# Editing a minibinder against a bacterial polymer-forming cytoskeletal protein

Target sequence: MKKPKDEINAFLGKDTEFEGKFSFTGAVRIDGKLSGEIFSNGTLIVGESAIIKSQIHVAEMIISGEVHGDIFAEKKIEITVPGKLFGNIQTPKLVLEEGVIFEGNCKMKDLKEEKKKDPDLSPKKTEGLSILK

Starting binder, 74 residues: GKSSDATISMEGIFRNKNTGVAMSMAFLYNENNKELAEQQLKRLYKGAKTPEEQELVIDFMEEMMNFIKRLAQQ

In silico complex, binder last:
């Protein structure tokens, strides 16, 4: 409700910079400058004032600011005006608002990987779910 | 299932663009041990050797506490 500075809900205000490793759960919005690595099982929201130069691994990402680097998003990347993305991305779903900038390579994984090497998966019961074919 | 803990983890250099002051910071928040976050912030403040570093840690503390408060509102 209150909007003093309009950044009380954001991480890394416009006057701050972070260089390093950042990981989180849930949803996080960044409005400052960040370089390095970002890892999450949740959602990263890049505000209009943010500049990010990082390797990024998230579930979902919403970009309204400027991002440089490699992004792996397990579920979705969305770029909204005035967002800019420069770099290589991998995601099963990419949504671009008209007027955004994306320059780079995009690889779209069609199926979720079942984590074939997931140590929790016991192979002693499921014998090739041939229904996939 | 995987909602074991809400967490925030940071390891790196936090810098104020205007003053150029930078400080190495490591911070872990876990919703099941909120008092640990306060202890970590106090230790960061204690490690700040100059008034400028202390100010930077205070700014960091405020951002972390506001962020944690937002998590509690979900």
């Amino acid at each position: 409700m209150k909007k003093p500075k309009d950044e009380i809900n954001a991480f890394l205000g416009k006057d701050t910079e972070f260089e390093g490793k950042f990981s989180f759960t849930g949803a996080v919005r960044i409005d400052g400058k960040l370089s390095g690595e970002i890892f999450s099982n949740g959602t990263l929201i890049v505000g209009e004032s943010a500049i990010i130069k990082s390797q990024i691994h998230v579930a979902e990402m919403i970009i309204s600011g400027e991002v440089h680097g490699d992004i792996f998003a397990e579920k979705k990347i969305e770029i909204t005006v005035p967002g800019k993305l420069f770099g290589n991305i991998q995601t099963p779903k990419l949504v671009l608002e008209e007027g955004v900038i994306f320059e780079g390579n995009c690889k779209m994984k069609d199926l979720k990987e079942e984590k074939k090497k997931d140590p929790d998966l016991s192979p002693k019961k499921t014998e090739g779910l041939s229904i996939l074919k | 299932g995987k909602s074991s803990d809400a967490t925030i983890s940071m390891e790196g250099i936090f810098r104020n663009k205007n003053t150029g002051v930078a400080m190495s910071m490591a911070f872990l928040y876990n919703e099941n041990n909120k008092e640990l976050a306060e202890q970590q912030l106090k230790r960061l403040y204690k490690g700040a050797k100059t008034p400028e570093e202390q100010e930077l840690v205070i700014d960091f503390m405020e951002e972390m506490m506001n962020f944690i408060k937002r998590l509690a509102q979900q």

The binder's first strand pairs with the target's backbone from D15 to T25. Its second helix lies against neighbouring residues, including the target's F11, L12 and V28. All structures and outcomes here are computed, and none has been checked by experiment.

## G12K and K17E

Binder G12 grazes target F18, E19 and G20, while binder K17 shares a backbone hydrogen bond with target D15 and rests against D15 and E17. Is this design predicted to improve on the start?

No, it is a large step backward, with no reliable pose. Lysine may crowd the strand, and glutamate may repel the target's acids, but this design cannot separate the two effects.

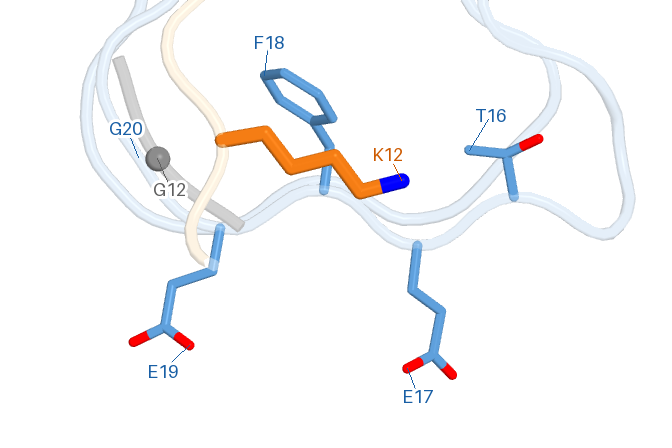
G12K near target F18, E19 and G20, with the old side chain gray, the new one orange and the target's residues blue. Dashes in these pictures mark polar contacts in a single prediction; a bond that most other predictions lack is treated as absent in the text.

## R15L

Binder R15 makes a backbone hydrogen bond and a salt bridge with target E17. Is any binding penalty expected from leucine?

Yes, a penalty. L15 keeps the backbone bond and touches E17 but cannot pair with its charge, which may explain the drop. Binder R70 also leaves target N9.

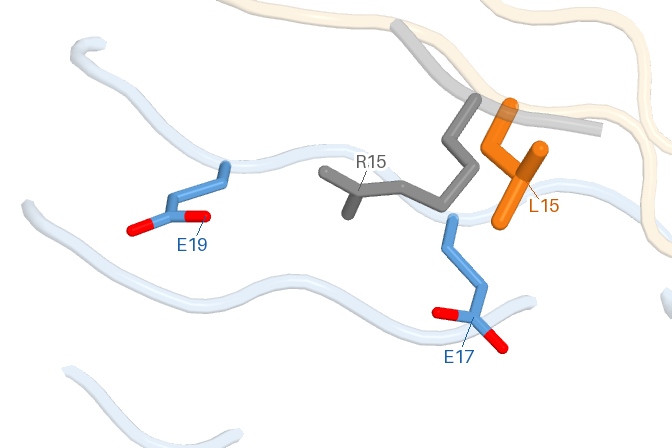
R15L beside target E17 and E19.

## I13T

Binder I13 hydrogen-bonds to target E19 through the backbone. Is this design worth synthesizing for tighter binding?

Probably not, as predicted binding is about the same. The bond persists, and threonine, β-branched like isoleucine, presumably suits the strand equally well.

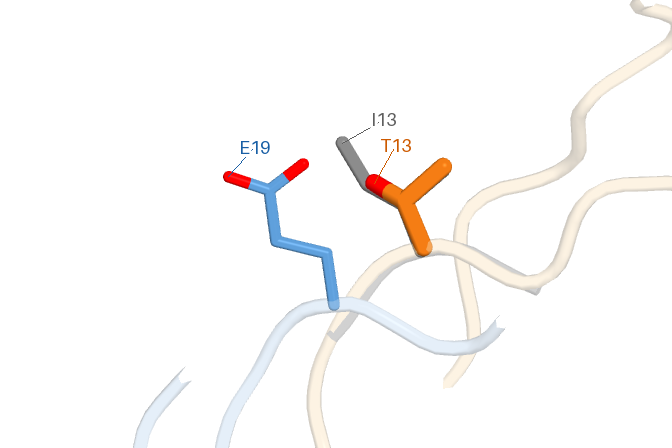
I13T beside target E19.

## F14V

Binder F14 lies against target L12, T16 and F18. Is valine predicted to improve on the best design so far?

No, they are roughly equal. V14 reaches only F18, and binder R15 loses its salt bridge to target E17. The contacts do not explain why these losses cost so little, but neither the ring nor the bridge seems indispensable.

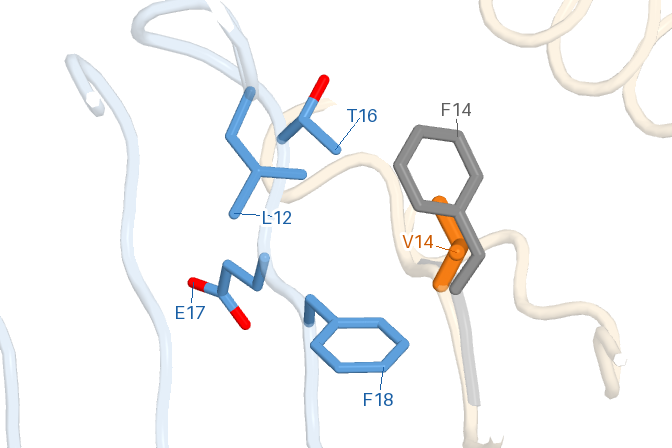
F14V among target L12, T16, E17 and F18.

## G12A

Binder G12 sits in faint contact with target F18 through G20. Does adding a methyl group carry a predicted penalty?

Yes, a large one, and no convincing complex forms. The position probably has no room for a side chain, or needs a backbone shape that only glycine adopts easily.

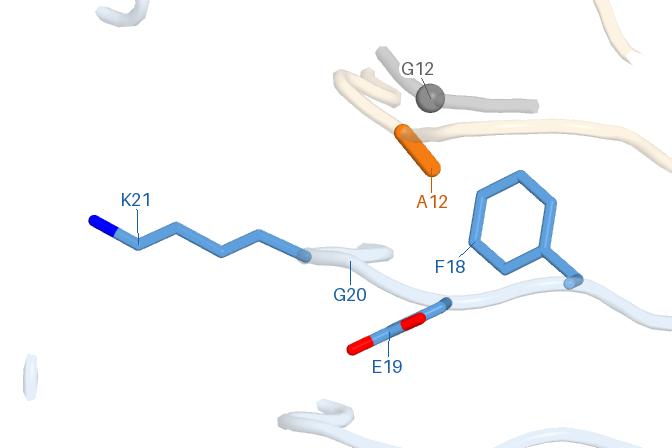
G12A beside target F18, E19, G20 and K21.

## K17Y

Binder K17, in the loop after the strand, bonds to target D15's backbone and leans on D15 and E17. Is the tyrosine design worth making?

No, it is predicted to bind worse. The pose shifts, and Y17 loses the backbone bond and only brushes D15 and T16. Binder I8 and N16 gain contacts, but M10 leaves target F11, F14 leaves target L12, and R15's salt bridge breaks. A rigid, bulky ring probably fits this loop poorly.

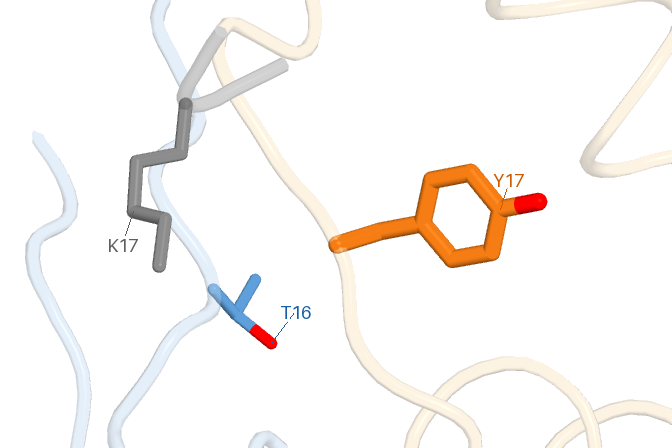
K17Y near target T16, with the old binder laid onto the new pose.

## G12K

Here lysine alone replaces the binder glycine that skims target F18, E19 and G20. Is it a predicted improvement?

No, it fares far worse and yields no dependable pose. G12K is therefore enough to account for the first design's result, and K17E's own effect remains unknown.

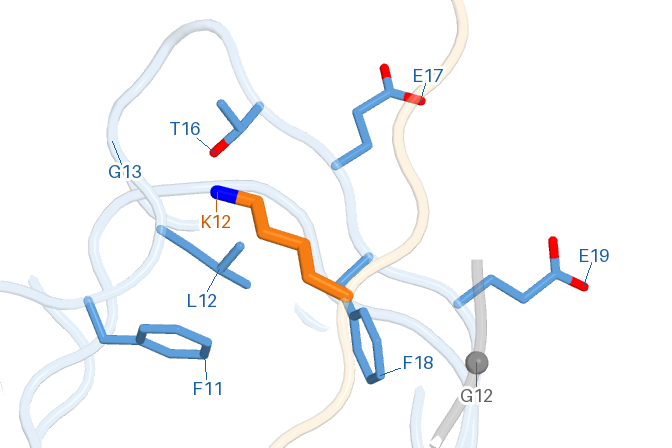
G12K near target T16 through E19, with the variant laid onto the earlier design's pose.

## T7V

Binder T7 uses its backbone to hydrogen-bond with target T25. Is any penalty expected from valine?

None, and no bonus either. The bonds remain, and valine has nearly the same shape, so the hydroxyl appears unnecessary.

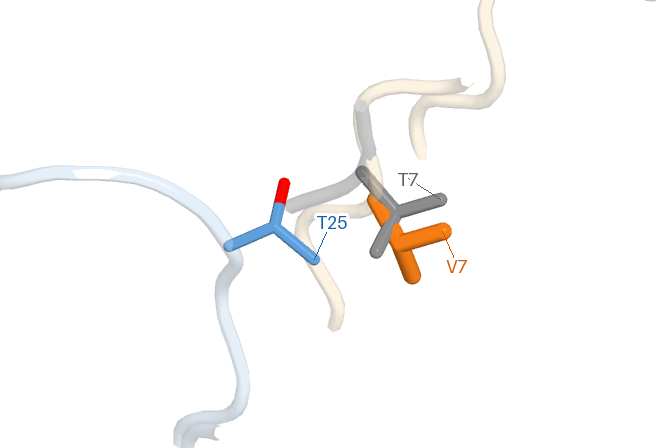
T7V beside target T25.

## T7V and E11L

Binder T7 pairs with target T25, and binder E11 with target K21, both through the backbone. Would this design repay synthesis?

Probably not, since predicted binding hardly moves. Both pairings survive, although V7 loses an additional bond to T25. These side chains seem to matter little, and the start remains the best design so far.

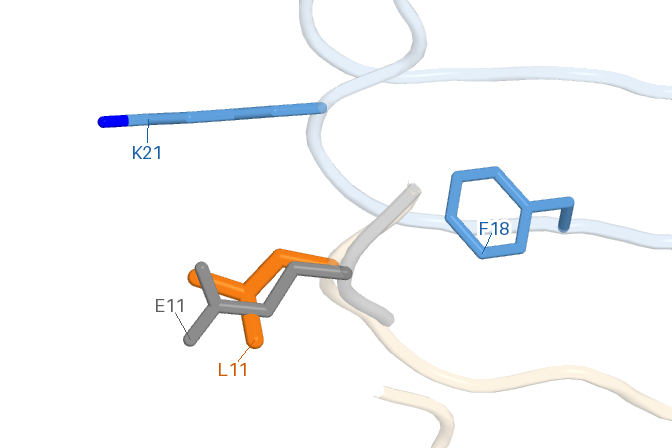
E11L beside target F18 and K21.

## E63Q

Binder E63, on the second helix, hydrogen-bonds to the backbone of target L12. Is glutamine predicted to be an improvement?

Yes, and the edit is carried forward. Q63 keeps the bond and also nestles against L12, while binder F67 gains contact with target F22. A neutral amide is probably easier than a charge to bury beside this hydrophobic patch.

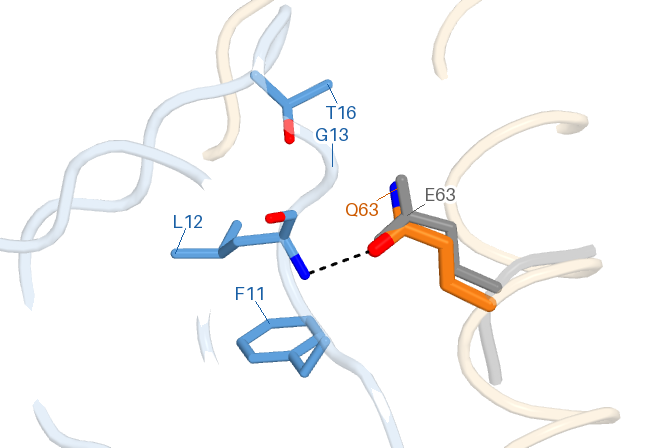
E63Q near target F11, L12, G13 and T16.

## K17L, N18K and N33H

Binder K17 contacts target D15 and E17, binder N18 just reaches D15, and binder N33 has no lasting target contact. Is any binding penalty predicted?

None; there is a bonus, and all three edits are carried forward. L17 keeps the backbone bond to D15 and fits against target D15, T16, E17 and K33. K18 forms a salt bridge with D15, while H33 stays off the interface. Snugger packing and the new charge pair are plausible causes, though no edit is tested alone.

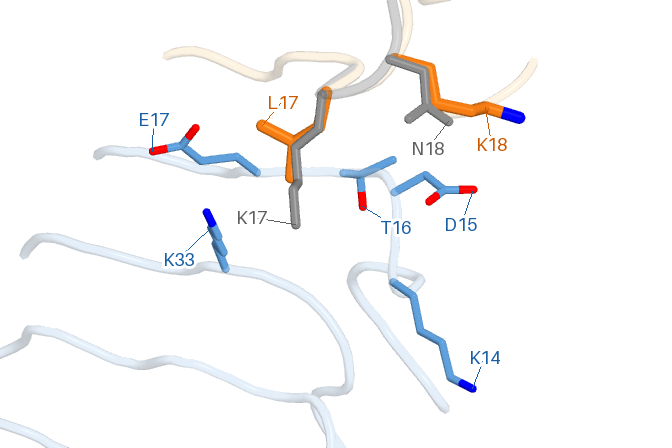
K17L and N18K near target D15, T16, E17 and K33.

## R70I and L71E

In the best design so far, binder R70 rests on target E7 and N9, and binder L71 lightly touches N9, T25 and G26. Is this pair worth synthesizing?

No, it is expected to bind worse. I70 retains only N9, E71 grazes target A27, and binder F67 loses target F24. A charge at 71 or a β-branched residue at 70 may unsettle the helix's packing.

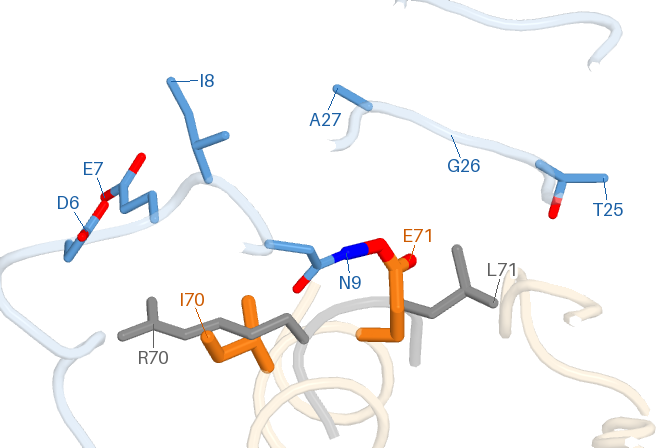
R70I and L71E near target E7, N9, T25, G26 and A27.

## S9H, F14H and R15S

Binder S9 pairs with target S23, F14 lies against the target around L12 and T16, and R15 forms a salt bridge with target E17. Is this design predicted to beat the best so far?

No, it falls far behind, without a trustworthy pose. Losing a hydrophobic ring and a charge pair while enlarging position 9 may be too much for the strand, but no single edit can be blamed.

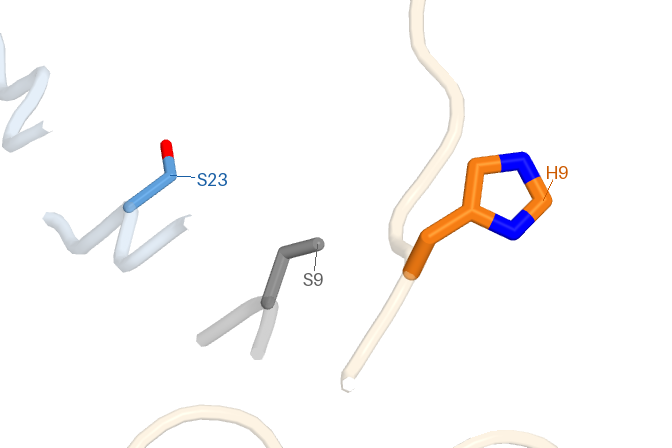
S9H beside target S23, with the variant laid onto the earlier design's pose.

## S4K

Binder S4, in the loop before the strand, hydrogen-bonds to target N41. Does lysine bring a predicted penalty?

Yes, a large one. K4 finds no stable partner, binder L17 loses target K33, and binder F67 loses target F24. The binder may be seated less well, though these changes hardly explain so large a drop.

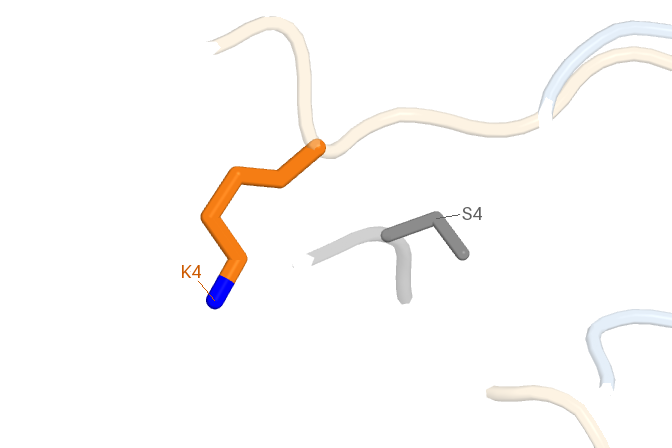
S4K, with the old binder laid onto the new pose and no target residue close enough to draw.

## S9T and R70A

Binder S9 shares a backbone bond with target S23, and binder R70 touches target E7 and N9. Is this design worth making for tighter binding?

Yes, the prediction favors it, and both edits are carried forward. T9 keeps its pairing, and A70 only brushes N9. Binder Q74 now settles on target G26 and A27 and bonds to A27's backbone, although Q63 loses its bond to target L12. Threonine favors strands and alanine favors helices, so either may help seat the binder.

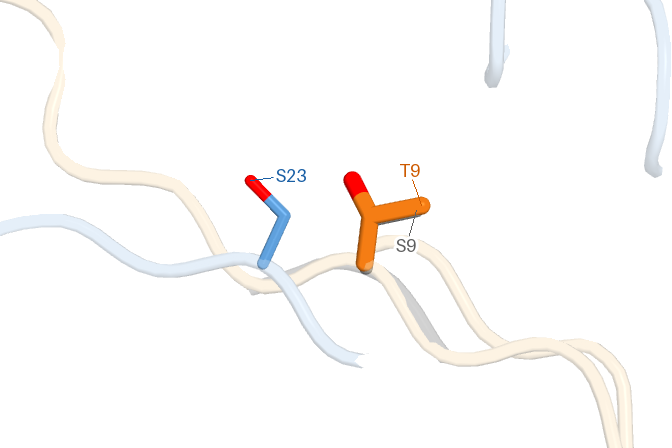
S9T beside target S23, with the old binder laid onto the new pose.

## E52K

Binder E52, on the second helix, has no persistent target contact. Is reversing its charge predicted to improve on the best design so far?

No, the two are about level. K52 also stays clear of the target, which probably explains the tolerance. Binder Q63 regains its bond to target L12 without evident benefit.

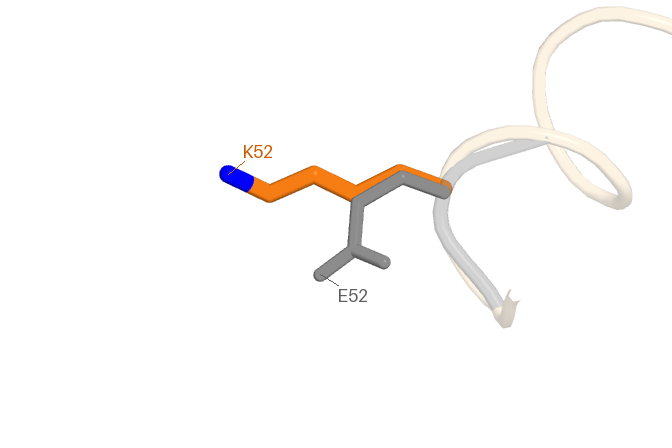
E52K, with no target residue close enough to draw.

## S4E and I58R

Neither binder S4 nor binder I58 holds a regular target contact in the best design so far. Is any penalty expected?

Yes, a large one, with no credible pose. The contacts offer no explanation. Arginine might disrupt the binder's own helix packing, or position 4 might tolerate long charged side chains poorly, as S4K suggests.

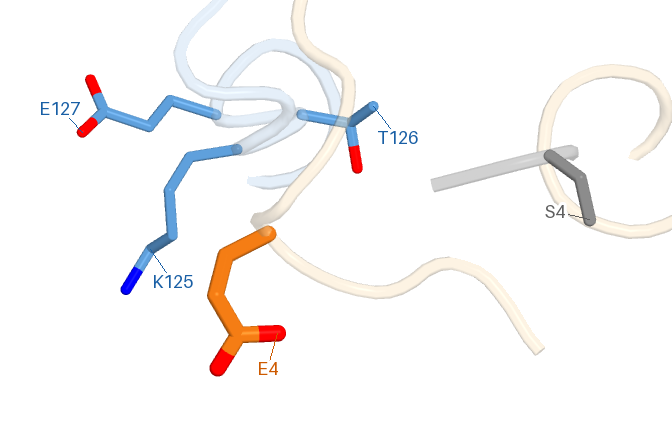
S4E near target K125, T126 and E127, with the variant laid onto the earlier design's pose.

## E11N, L36Y and Q74I

Binder E11 pairs with target K21, L36 lies off the interface, and Q74 contacts target G26 and A27. Does this design merit synthesis?

No, its predicted binding is weaker. N11 keeps the pairing, Y36 stays clear, and binder Q63 regains its bond to target L12, but I74 loses hold of the target. That lost contact is a plausible cause, though it is not isolated.

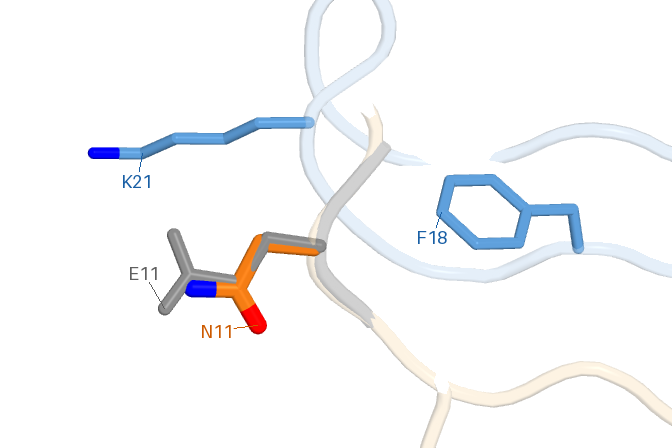
E11N beside target F18 and K21.

## What this target wants

The best design overall carries S9T, K17L, N18K, N33H, E63Q and R70A. It is predicted to be far better than the start, with a confidently modelled interface.

Final sequence: GKSSDATITMEGIFRNLKTGVAMSMAFLYNENHKELAEQQLKRLYKGAKTPEEQELVIDFMEQMMNFIKALAQQ

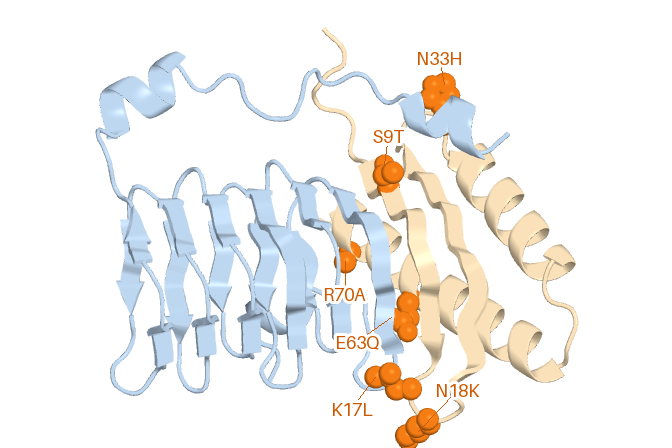
The final complex, with the target pale blue, the binder pale orange and the side chains that differ from the start as orange spheres.

The predictions favor a binder strand whose positions 7, 9, 11, 13 and 15 pair with the target's backbone from T25 to E17. Positions 7, 11 and 13 tolerate the polar and nonpolar swaps tried. Position 12 should stay glycine, and arginine is preferred at 15, opposite target E17. In the following loop, the favored combination is leucine at 17 and lysine at 18, beside target D15.

Binder M10, M64 and F67 supply hydrophobic side chains to the patch formed by target F11, F18, F22, F24 and V28. Binder F14 covers target L12 and T16, though valine is tolerated there. The helix fares best with neutral glutamine at 63, alanine at 70 (tested together with threonine at 9), and glutamine at 74 reaching target A27.

The predictions argue against a side chain at 12, tyrosine at 17, leucine at 15 and lysine at 4. Charges at 58 or 71 and isoleucine at 70 or 74 are also suspect, although each appears only alongside other edits.